User: The target is splicing factor PWI from Botryosphaeriaceae: MKLLKSTKFPPEFEEKVDTTKVQMDIMKKWIATKIQQILENDDDMVVDFVYNLLDGERYPDPKKLQIALGGFLHEDAPRFVKEFWSLCLSAQSNKDTLGVPRELLEMKKDEMKQDKVRRIHPV

The starting antibody Fv, with heavy (H:) and light (L:) chains each numbered sequentially, is: VH: EVQLVESGGDLVKPGGSLKLSCAASGFTFSSYEMSWVRQTPDKRLEWVATIRQRRGSTYYPDSVKGRFTISRDNAKNTLYLQMSSLKSEDSAMYYCARASRRSSTALEYWGQGTLVTVSA VL: DIVMTQSPSSLTVTAGEKVTMSCTSSQSDDLEEYLPPYLTWYQQKPGQPPKVLIYWGSKRASGVPDRFTGSGSGTDFTLTISSVQAEDLAVYYCQNQWQESNTFGGGTKLELK

This is the structural model for those sequences.
């Protein structure tokens, strides 16, 4: 309670995310990639911790998520959660993307191109 | 065999400076987050500093922030702690510790420590 | 900042007895449900550096005997030794590794009669 009141959060954390309007499988892939980059660690324990905080939460709380990650991500926790939340809000509000953040559409296209290249040039 | 060997502990006067080193071997040093933890004469443990594997990110408690600097040289497999403006309450055994990759903050391996005494 | 309070400060027991010691976080509000992942137990035998026993609140580190059990949630955590052995003579510390309060408890010293 005291830490939540004393911490300054971005104004977008006041906006609700309904996870039923977001392709959370896409978001989970982004979460895993980003956390592993921050920690420089390919073990999934912190990633699984985040997944467990999100599972069963239709309306997650980004303020509590940021605070919960502080011990692992330190000063990267605010940046990570801000980016995560912005992506979720983007996904939720964009009818054309069917719950995929607009910012991640190019990554999805690049993955499809890489899969085709791997089939042509197996190594 | 994982080994962490601290050195550089000494007797110094208040206001003085000291640089500690920790030589690491038996593992890929650049793949692990590293910390300094100290044990004061009353046997209390205090976290002192943490540094990420390859990024320059460092973290400190308020008690040492601005006075201590953790750094690493991954080419030399060495961790450092630069201490300045030393106070008598900084007297402790200083341990070098390697974080667990599975929990990122649990300190799996500790050196034997190097003793710092700050006395007039 | 979060203060970690361990109790008792010392214990004297006979080999084979069950021992329970506690670690309580001063964090008592909306972070209670997040604390277990940050809780680590260490054992420090005389003349040695600390050794991790339990991480993530309840997971035994590699090589730690089954007689050591970590449990608890929220702000209250327990280390239990089901049948104390002579080599368990040590001071036991808990550590909360949350961002602003990466702090150790004061320790519980275990002595054998």
């Amino acid at each position: 309670m005291k830490l939540l009141k004393s911490t300054k959060f971005p104004p977008e954390f006041e906006e609700k995310v309904d996870t039923t309007k977001v392709q959370m499988d896409i978001m989970k892939k982004w979460i895993a990639t980003k956390i592993q980059q921050i920690l420089e660690n390919d073990d999934d324990m912190v990633v699984d911790f985040v997944y467990n905080l999100l599972d069963g939460e239709r309306y997650p709380d980004p303020k509590k998520l940021q605070i919960a990650l502080g011990g692992f991500l330190h000063e990267d926790a605010p940046r990570f959660v801000k980016e995560f939340w912005s992506l979720c809000l983007s996904a939720q509000s964009n009818k054309d993307t069917l719950g995929v953040p607009r910012e991640l559409l190019e990554m999805k296209k690049d993955e499809m191109k890489q899969d085709k290249v791997r089939r042509i040039h197996p190594v | 065999e994982v080994q962490l060997v601290e050195s550089g502990g000494d007797l110094v006067k208040p206001g003085g400076s000291l640089k500690l080193s920790c030589a690491a071997s038996g593992f890929t040093f650049s793949s692990y987050e590293m910390s300094w933890v100290r044990q004061t004469p009353d046997k209390r443990l205090e976290w002192v500093a943490t540094i990420r594997q390859r990024r320059g990110s460092t973290y400190y408690p308020d008690s040492v922030k601005g006075r201590f600097t953790i750094s690493r040289d991954n080419a030399k497999n060495t961790l450092y702690l630069q201490m300045s403006s030393l106070k008598s309450e900084d007297s402790a055994m200083y341990y070098c510790a390697r974080a667990s990759r599975r929990s990122s903050t649990a300190l799996e391996y500790w050196g034997q420590g190097t003793l710092v005494t700050v006395s007039a | 900042d979060i203060v970690m309070t361990q109790s008792p400060s010392s214990l004297t027991v006979t080999a084979g007895e069950k021992v329970t010691m506690s670690c309580t976080s001063s964090q008592s509000d909306d972070l209670e449900e997040y604390l277990p992942p940050y809780l680590t137990w260490y054992q420090q035998k005389p003349g040695q550096p600390p050794k991790v026993l339990i991480y993530w609140g309840s997971k035994r580190a590699s090589g730690v005997p089954d007689r050591f059990t970590g449990s608890g949630s929220g702000t209250d955590f327990t280390l239990t030794i089901s049948s104390v052995q002579a080599e368990d003579l040590a001071v036991y510390y808990c550590q909360n590794q949350w961002q602003e309060s990466n702090t150790f408890g004061g320790g519980t010293k275990l002595e054998l009669k």

Expert: All structures here are models, and every effect on binding is computed from them rather than measured.

User: The first step swaps H:arginine 52 to asparagine. What happens?

Expert: H:Arg52, in CDR-H2, hydrogen-bonds to the backbone of target Phe72. The variant is predicted to bind more weakly than the starting design. It has no reliable pose, so its contacts are unknown, but asparagine may be too short to reach the same site.

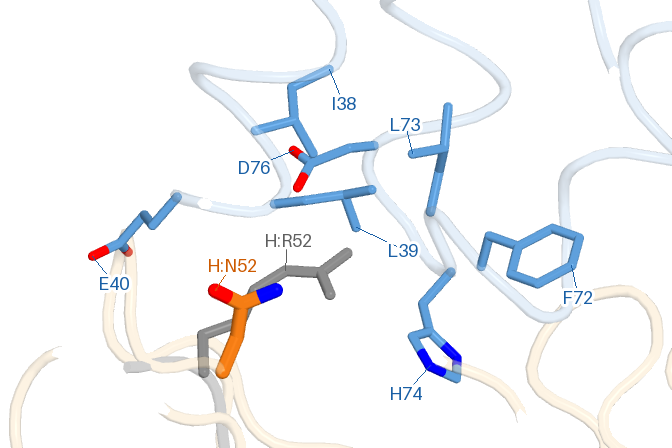
H:arginine 52 to asparagine is overlaid on the earlier pose near target Phe72 and Asp76, with the old side chain gray, the new one orange and target residues blue. These views use one predicted model apiece and draw its polar contacts as dashes; only those that persist from model to model count as bonds in the text.

User: What about H:arginine 54 to phenylalanine?

Expert: This CDR-H2 arginine holds target Glu40 through both a salt bridge and a hydrogen bond from its own backbone. Predicted affinity falls. The new arrangement is uncertain, though phenylalanine cannot form a salt bridge and probably makes a poor neighbor for a carboxylate.

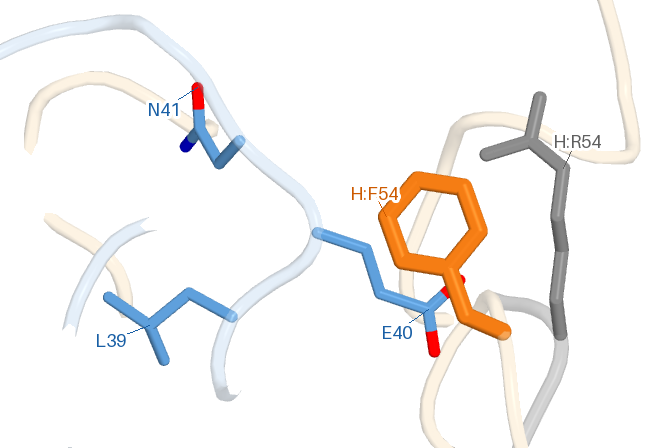
H:arginine 54 to phenylalanine is overlaid on the earlier pose beside target Leu39, Glu40 and Asn41.

User: And L:aspartate 29 to asparagine?

Expert: L:Asp29, in CDR-L1, only grazes target Lys2. The swap is computed to be unfavorable, and the complex cannot be placed with confidence. Asparagine keeps the size but removes the charge, so a loose attraction to the lysine may be lost.

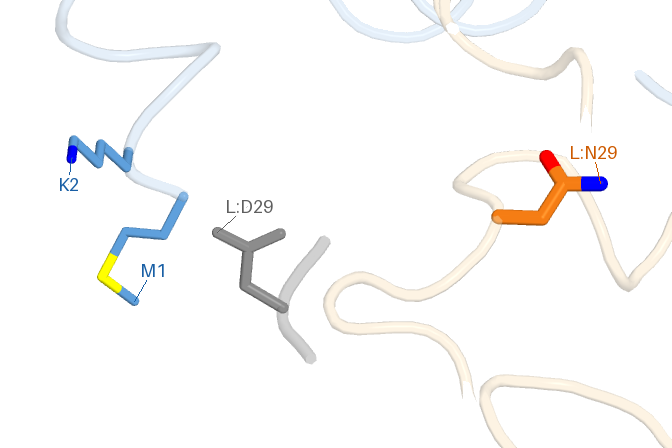
L:aspartate 29 to asparagine is superimposed on the earlier pose near target Met1 and Lys2.

User: How does H:arginine 52 to tyrosine fare?

Expert: This again replaces the arginine bonded to the backbone of target Phe72. Predicted binding is weaker than in the starting design. No dependable geometry emerges. Tyrosine can donate a hydrogen bond, but its rigid, neutral ring probably substitutes poorly for a flexible, positive side chain.

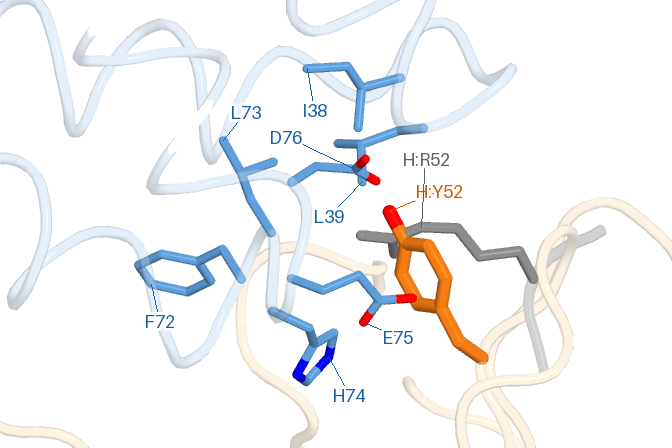
H:arginine 52 to tyrosine is shown with target Ile38, Phe72 and Asp76.

User: What does L:aspartate 29 to lysine do?

Expert: It reverses the charge of the residue that brushes target Lys2, and it is predicted to be damaging. The variant's contacts are unresolved. Both replacements here remove a negative charge, which suggests that the charge helps, although so faint a contact is thin evidence.

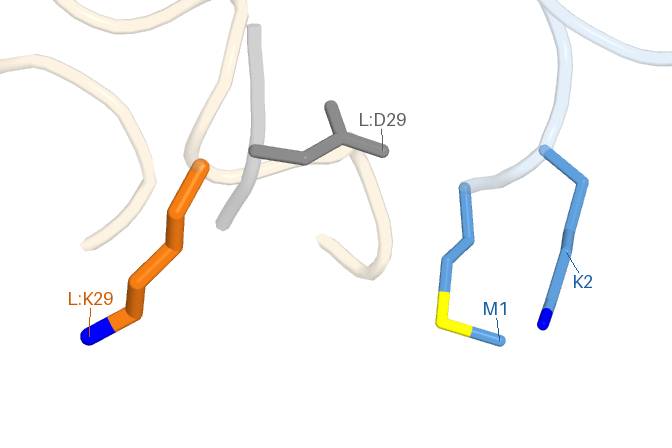
L:aspartate 29 to lysine appears beside target Met1 and Lys2.

User: What about its neighbor, L:aspartate 30 to isoleucine?

Expert: L:Asp30 hydrogen-bonds to the backbone of target Met1 and rests against target Leu4. The variant is predicted to bind more weakly. Its placement is unclear, but isoleucine's side chain cannot hydrogen-bond, and added hydrophobic surface apparently does not compensate.

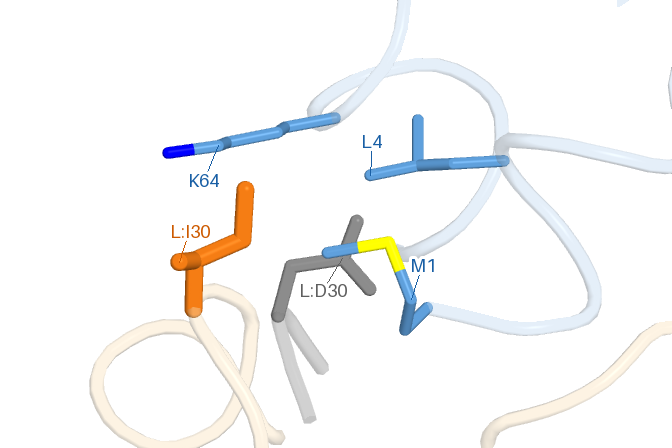
L:aspartate 30 to isoleucine is shown with target Met1, Leu4 and Lys64.

User: Suppose the swap is L:tyrosine 38 to phenylalanine.

Expert: L:Tyr38, in CDR-L1, lies against target Phe72. Predicted affinity falls, so the starting design remains the best design so far. There is no trustworthy pose to inspect. Only the hydroxyl is removed, which suggests a polar role that the ring contact does not explain.

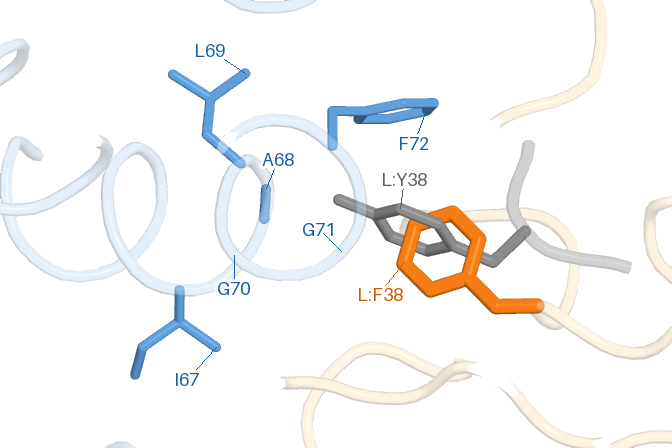
L:tyrosine 38 to phenylalanine is shown along the target stretch from Ile67 to Phe72.

User: And the same chemistry elsewhere, L:tyrosine 55 to phenylalanine?

Expert: This framework tyrosine leans on target Met45. The swap is predicted to be tolerated, with no clear gain, and is not carried forward. Phenylalanine meets the same methionine, so the ring seems sufficient here.

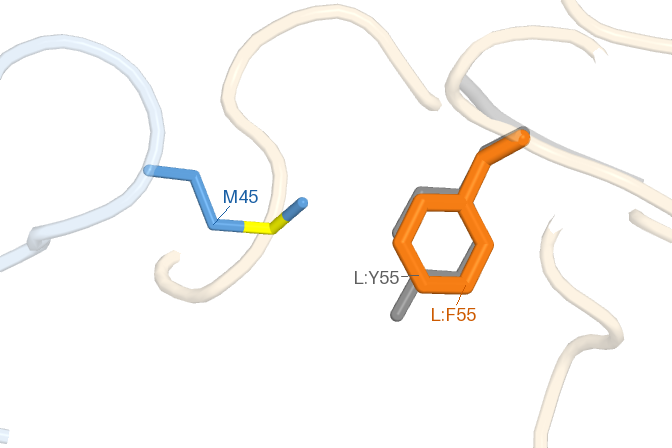
L:tyrosine 55 to phenylalanine appears next to target Met45.

User: What happens with L:tryptophan 98 to phenylalanine?

Expert: L:Trp98, in CDR-L3, makes only glancing contact with target Gly71. The variant is predicted to bind more tightly and becomes the best design so far, carrying L:Phe98 forward. The phenylalanine just skims target Ile67 and Ala68, while neighboring L:Gln99 gains a hydrogen bond to the backbone of target Ile67. The benefit may therefore be indirect, with the smaller ring letting the loop settle against the target helix.

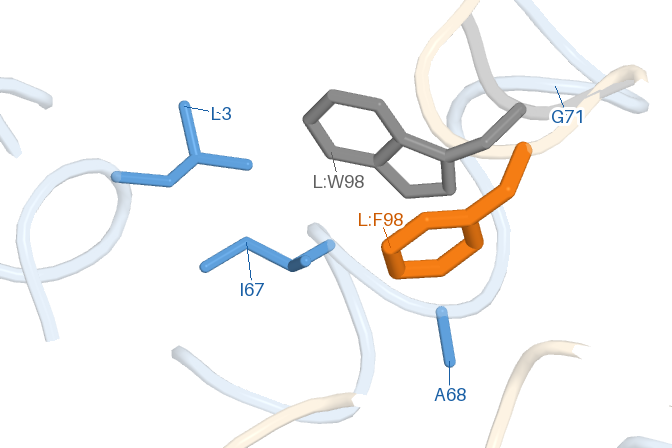
L:tryptophan 98 to phenylalanine is shown with target Leu3, Ile67, Ala68 and Gly71.

User: On that design, what does H:tyrosine 59 to serine do?

Expert: H:Tyr59, in CDR-H2, lies across target His74 and Glu75. Predicted binding is much weaker than in the best design so far. The variant has no well-defined pose, but serine is probably too small to cover this target loop as the ring does.

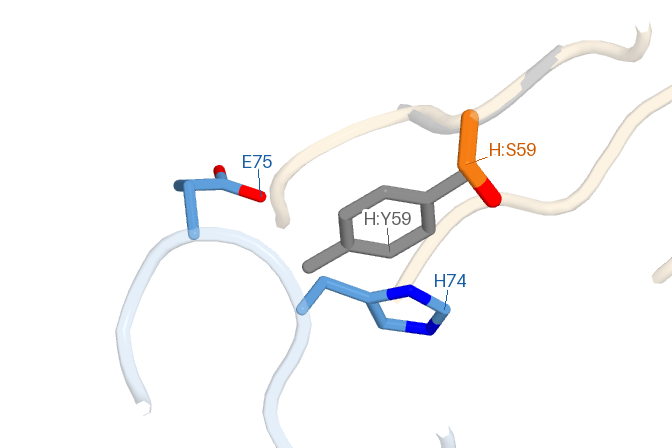
H:tyrosine 59 to serine is overlaid on the earlier pose beside target His74 and Glu75.

User: How about H:arginine 52 to lysine?

Expert: In the best design so far, H:Arg52 hydrogen-bonds to the backbones of target Ile38 and Phe72. The swap is computed to be strongly unfavorable, and the new contacts cannot be assigned. Lysine keeps the charge, so charge alone seems insufficient. Together with asparagine and tyrosine, it points to a need for arginine's guanidinium group, which can donate several hydrogen bonds at long reach.

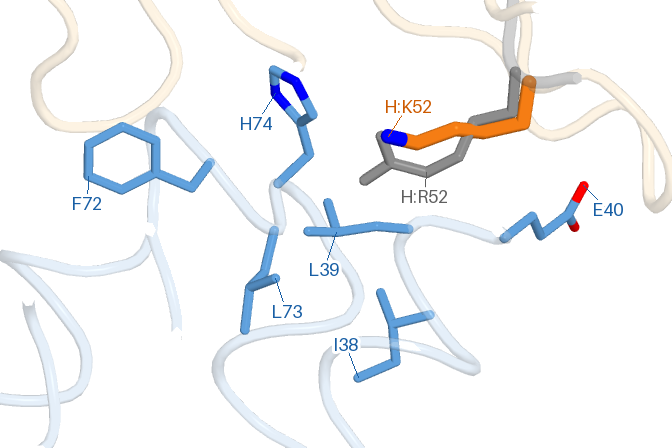
H:arginine 52 to lysine is shown with target Ile38, Glu40 and Phe72.

User: And H:arginine 101 to asparagine?

Expert: H:Arg101, in CDR-H3, forms a salt bridge with target Asp42. Predicted affinity is essentially unchanged, and the arginine stays. Asparagine only brushes target Asn41 and Asp43, and H:Arg52 loses its bond to the backbone of target Phe72. The salt bridge appears dispensable, and that one backbone bond is unlikely to be the whole reason H:Arg52 matters.

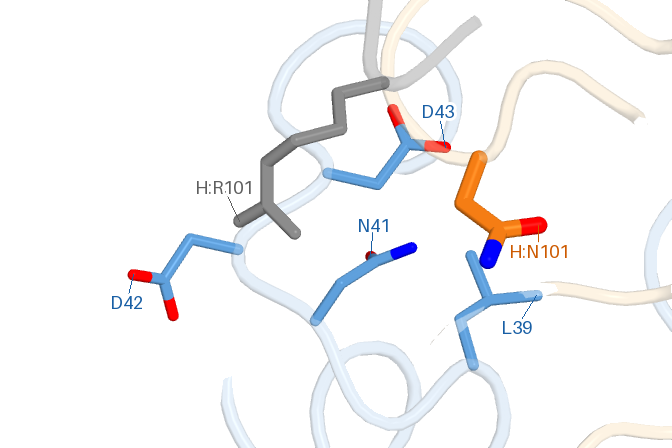
H:arginine 101 to asparagine appears near target Asn41, Asp42 and Asp43.

User: What follows from L:glutamate 100 to histidine?

Expert: L:Glu100, in CDR-L3, sits against target His74 and hydrogen-bonds to it. The swap is predicted to be severely damaging. The resulting interface is uncertain, but a carboxylate is plausibly a better partner for that histidine than a second imidazole ring.

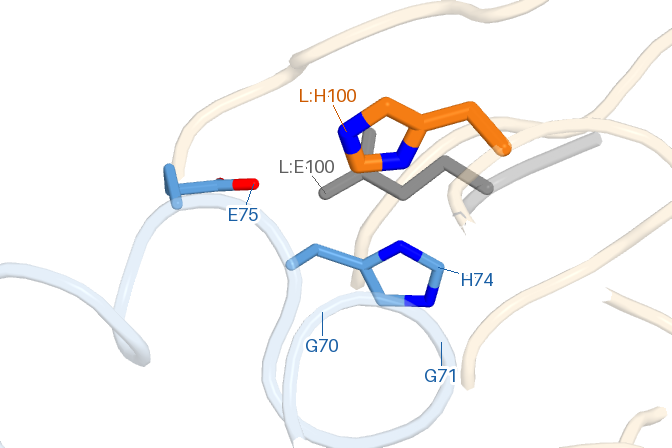
L:glutamate 100 to histidine is shown with target Gly70, Gly71, His74 and Glu75.

User: What about L:serine 28 to valine?

Expert: L:Ser28, in CDR-L1, scarcely reaches target Met1. Predicted affinity falls sharply. No reliable pose results, and the slight original contact does not explain the loss. A branched, nonpolar side chain might disturb the loop's shape.

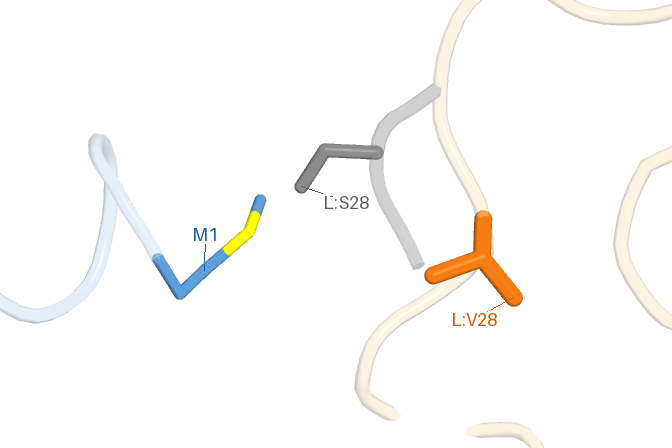
L:serine 28 to valine is superimposed on the earlier pose near target Met1.

User: How does H:arginine 55 to glutamine turn out?

Expert: H:Arg55, in CDR-H2, presses against target Glu40 and bonds to it through its own backbone. The variant is predicted to bind far more weakly. Glutamine keeps both contacts, so they do not account for the difference. One possible cause is the loss of positive charge beside an acidic part of the target.

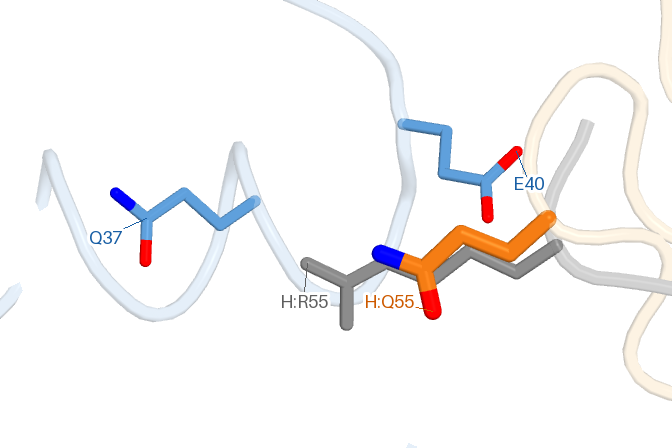
H:arginine 55 to glutamine appears beside target Gln37 and Glu40.

User: And H:serine 104 to glutamine?

Expert: H:Ser104, in CDR-H3, has no consistent contact with the target. Predicted binding is much stronger, and this becomes the best design so far. Glutamine nestles against target Leu39, Val46 and Phe72 and hydrogen-bonds to target Asn41. The longer side chain probably fills space that serine cannot reach, with its methylene groups meeting hydrophobic surface and its amide finding a polar partner.

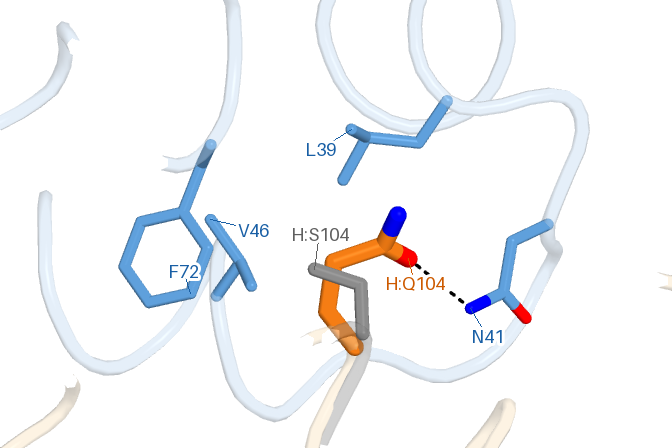
H:serine 104 to glutamine is shown with target Leu39, Asn41, Val46 and Phe72.

User: Which design is best overall?

Expert: It combines L:tryptophan 98 to phenylalanine with H:serine 104 to glutamine. It is predicted to bind far more tightly than the starting design, and its interface is modelled with confidence.

Its sequence is: VH: EVQLVESGGDLVKPGGSLKLSCAASGFTFSSYEMSWVRQTPDKRLEWVATIRQRRGSTYYPDSVKGRFTISRDNAKNTLYLQMSSLKSEDSAMYYCARASRRSQTALEYWGQGTLVTVSA VL: DIVMTQSPSSLTVTAGEKVTMSCTSSQSDDLEEYLPPYLTWYQQKPGQPPKVLIYWGSKRASGVPDRFTGSGSGTDFTLTISSVQAEDLAVYYCQNQFQESNTFGGGTKLELK

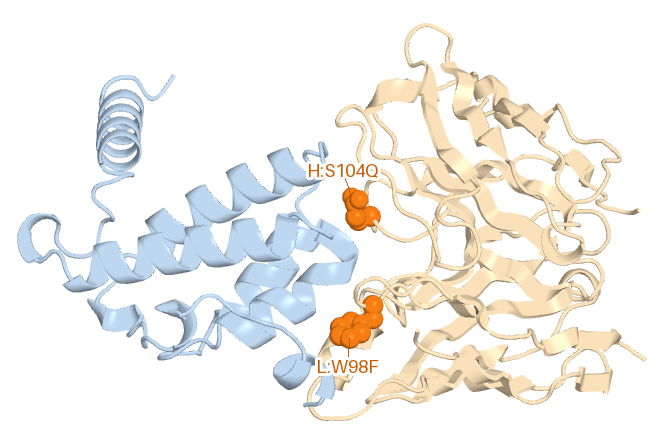
The whole final complex has the target in pale blue and the binder in pale orange, with L:Phe98 and H:Gln104 as orange spheres.

User: What does this target want from a binder?

Expert: The predictions favor covering the hydrophobic surface around target Phe72 while satisfying nearby polar groups. H:Gln104 does both, and L:Trp56 spans target Met45, Val46, Phe49 and Phe72. L:Tyr38 is favored with its hydroxyl, and in the final model it hydrogen-bonds to the backbones of target Ala68 and Gly71. The smaller ring of L:Phe98 is preferred near target Ile67, and the ring of H:Tyr59 over target His74 and Glu75.

They also favor H:Arg52, H:Arg54 and H:Arg55 facing the acidic region around target Glu40 and Asp76, L:Glu100 beside target His74, and L:Ser28, L:Asp29 and L:Asp30 near the target's N-terminus. L:Tyr55 tolerates phenylalanine and H:Arg101 tolerates asparagine. The predictions argue against replacing the CDR-H2 arginines, even with lysine at H:Arg52, against shrinking H:Tyr59, against removing those light-chain acids, and against putting branched hydrophobic residues in place of L:Ser28 or L:Asp30.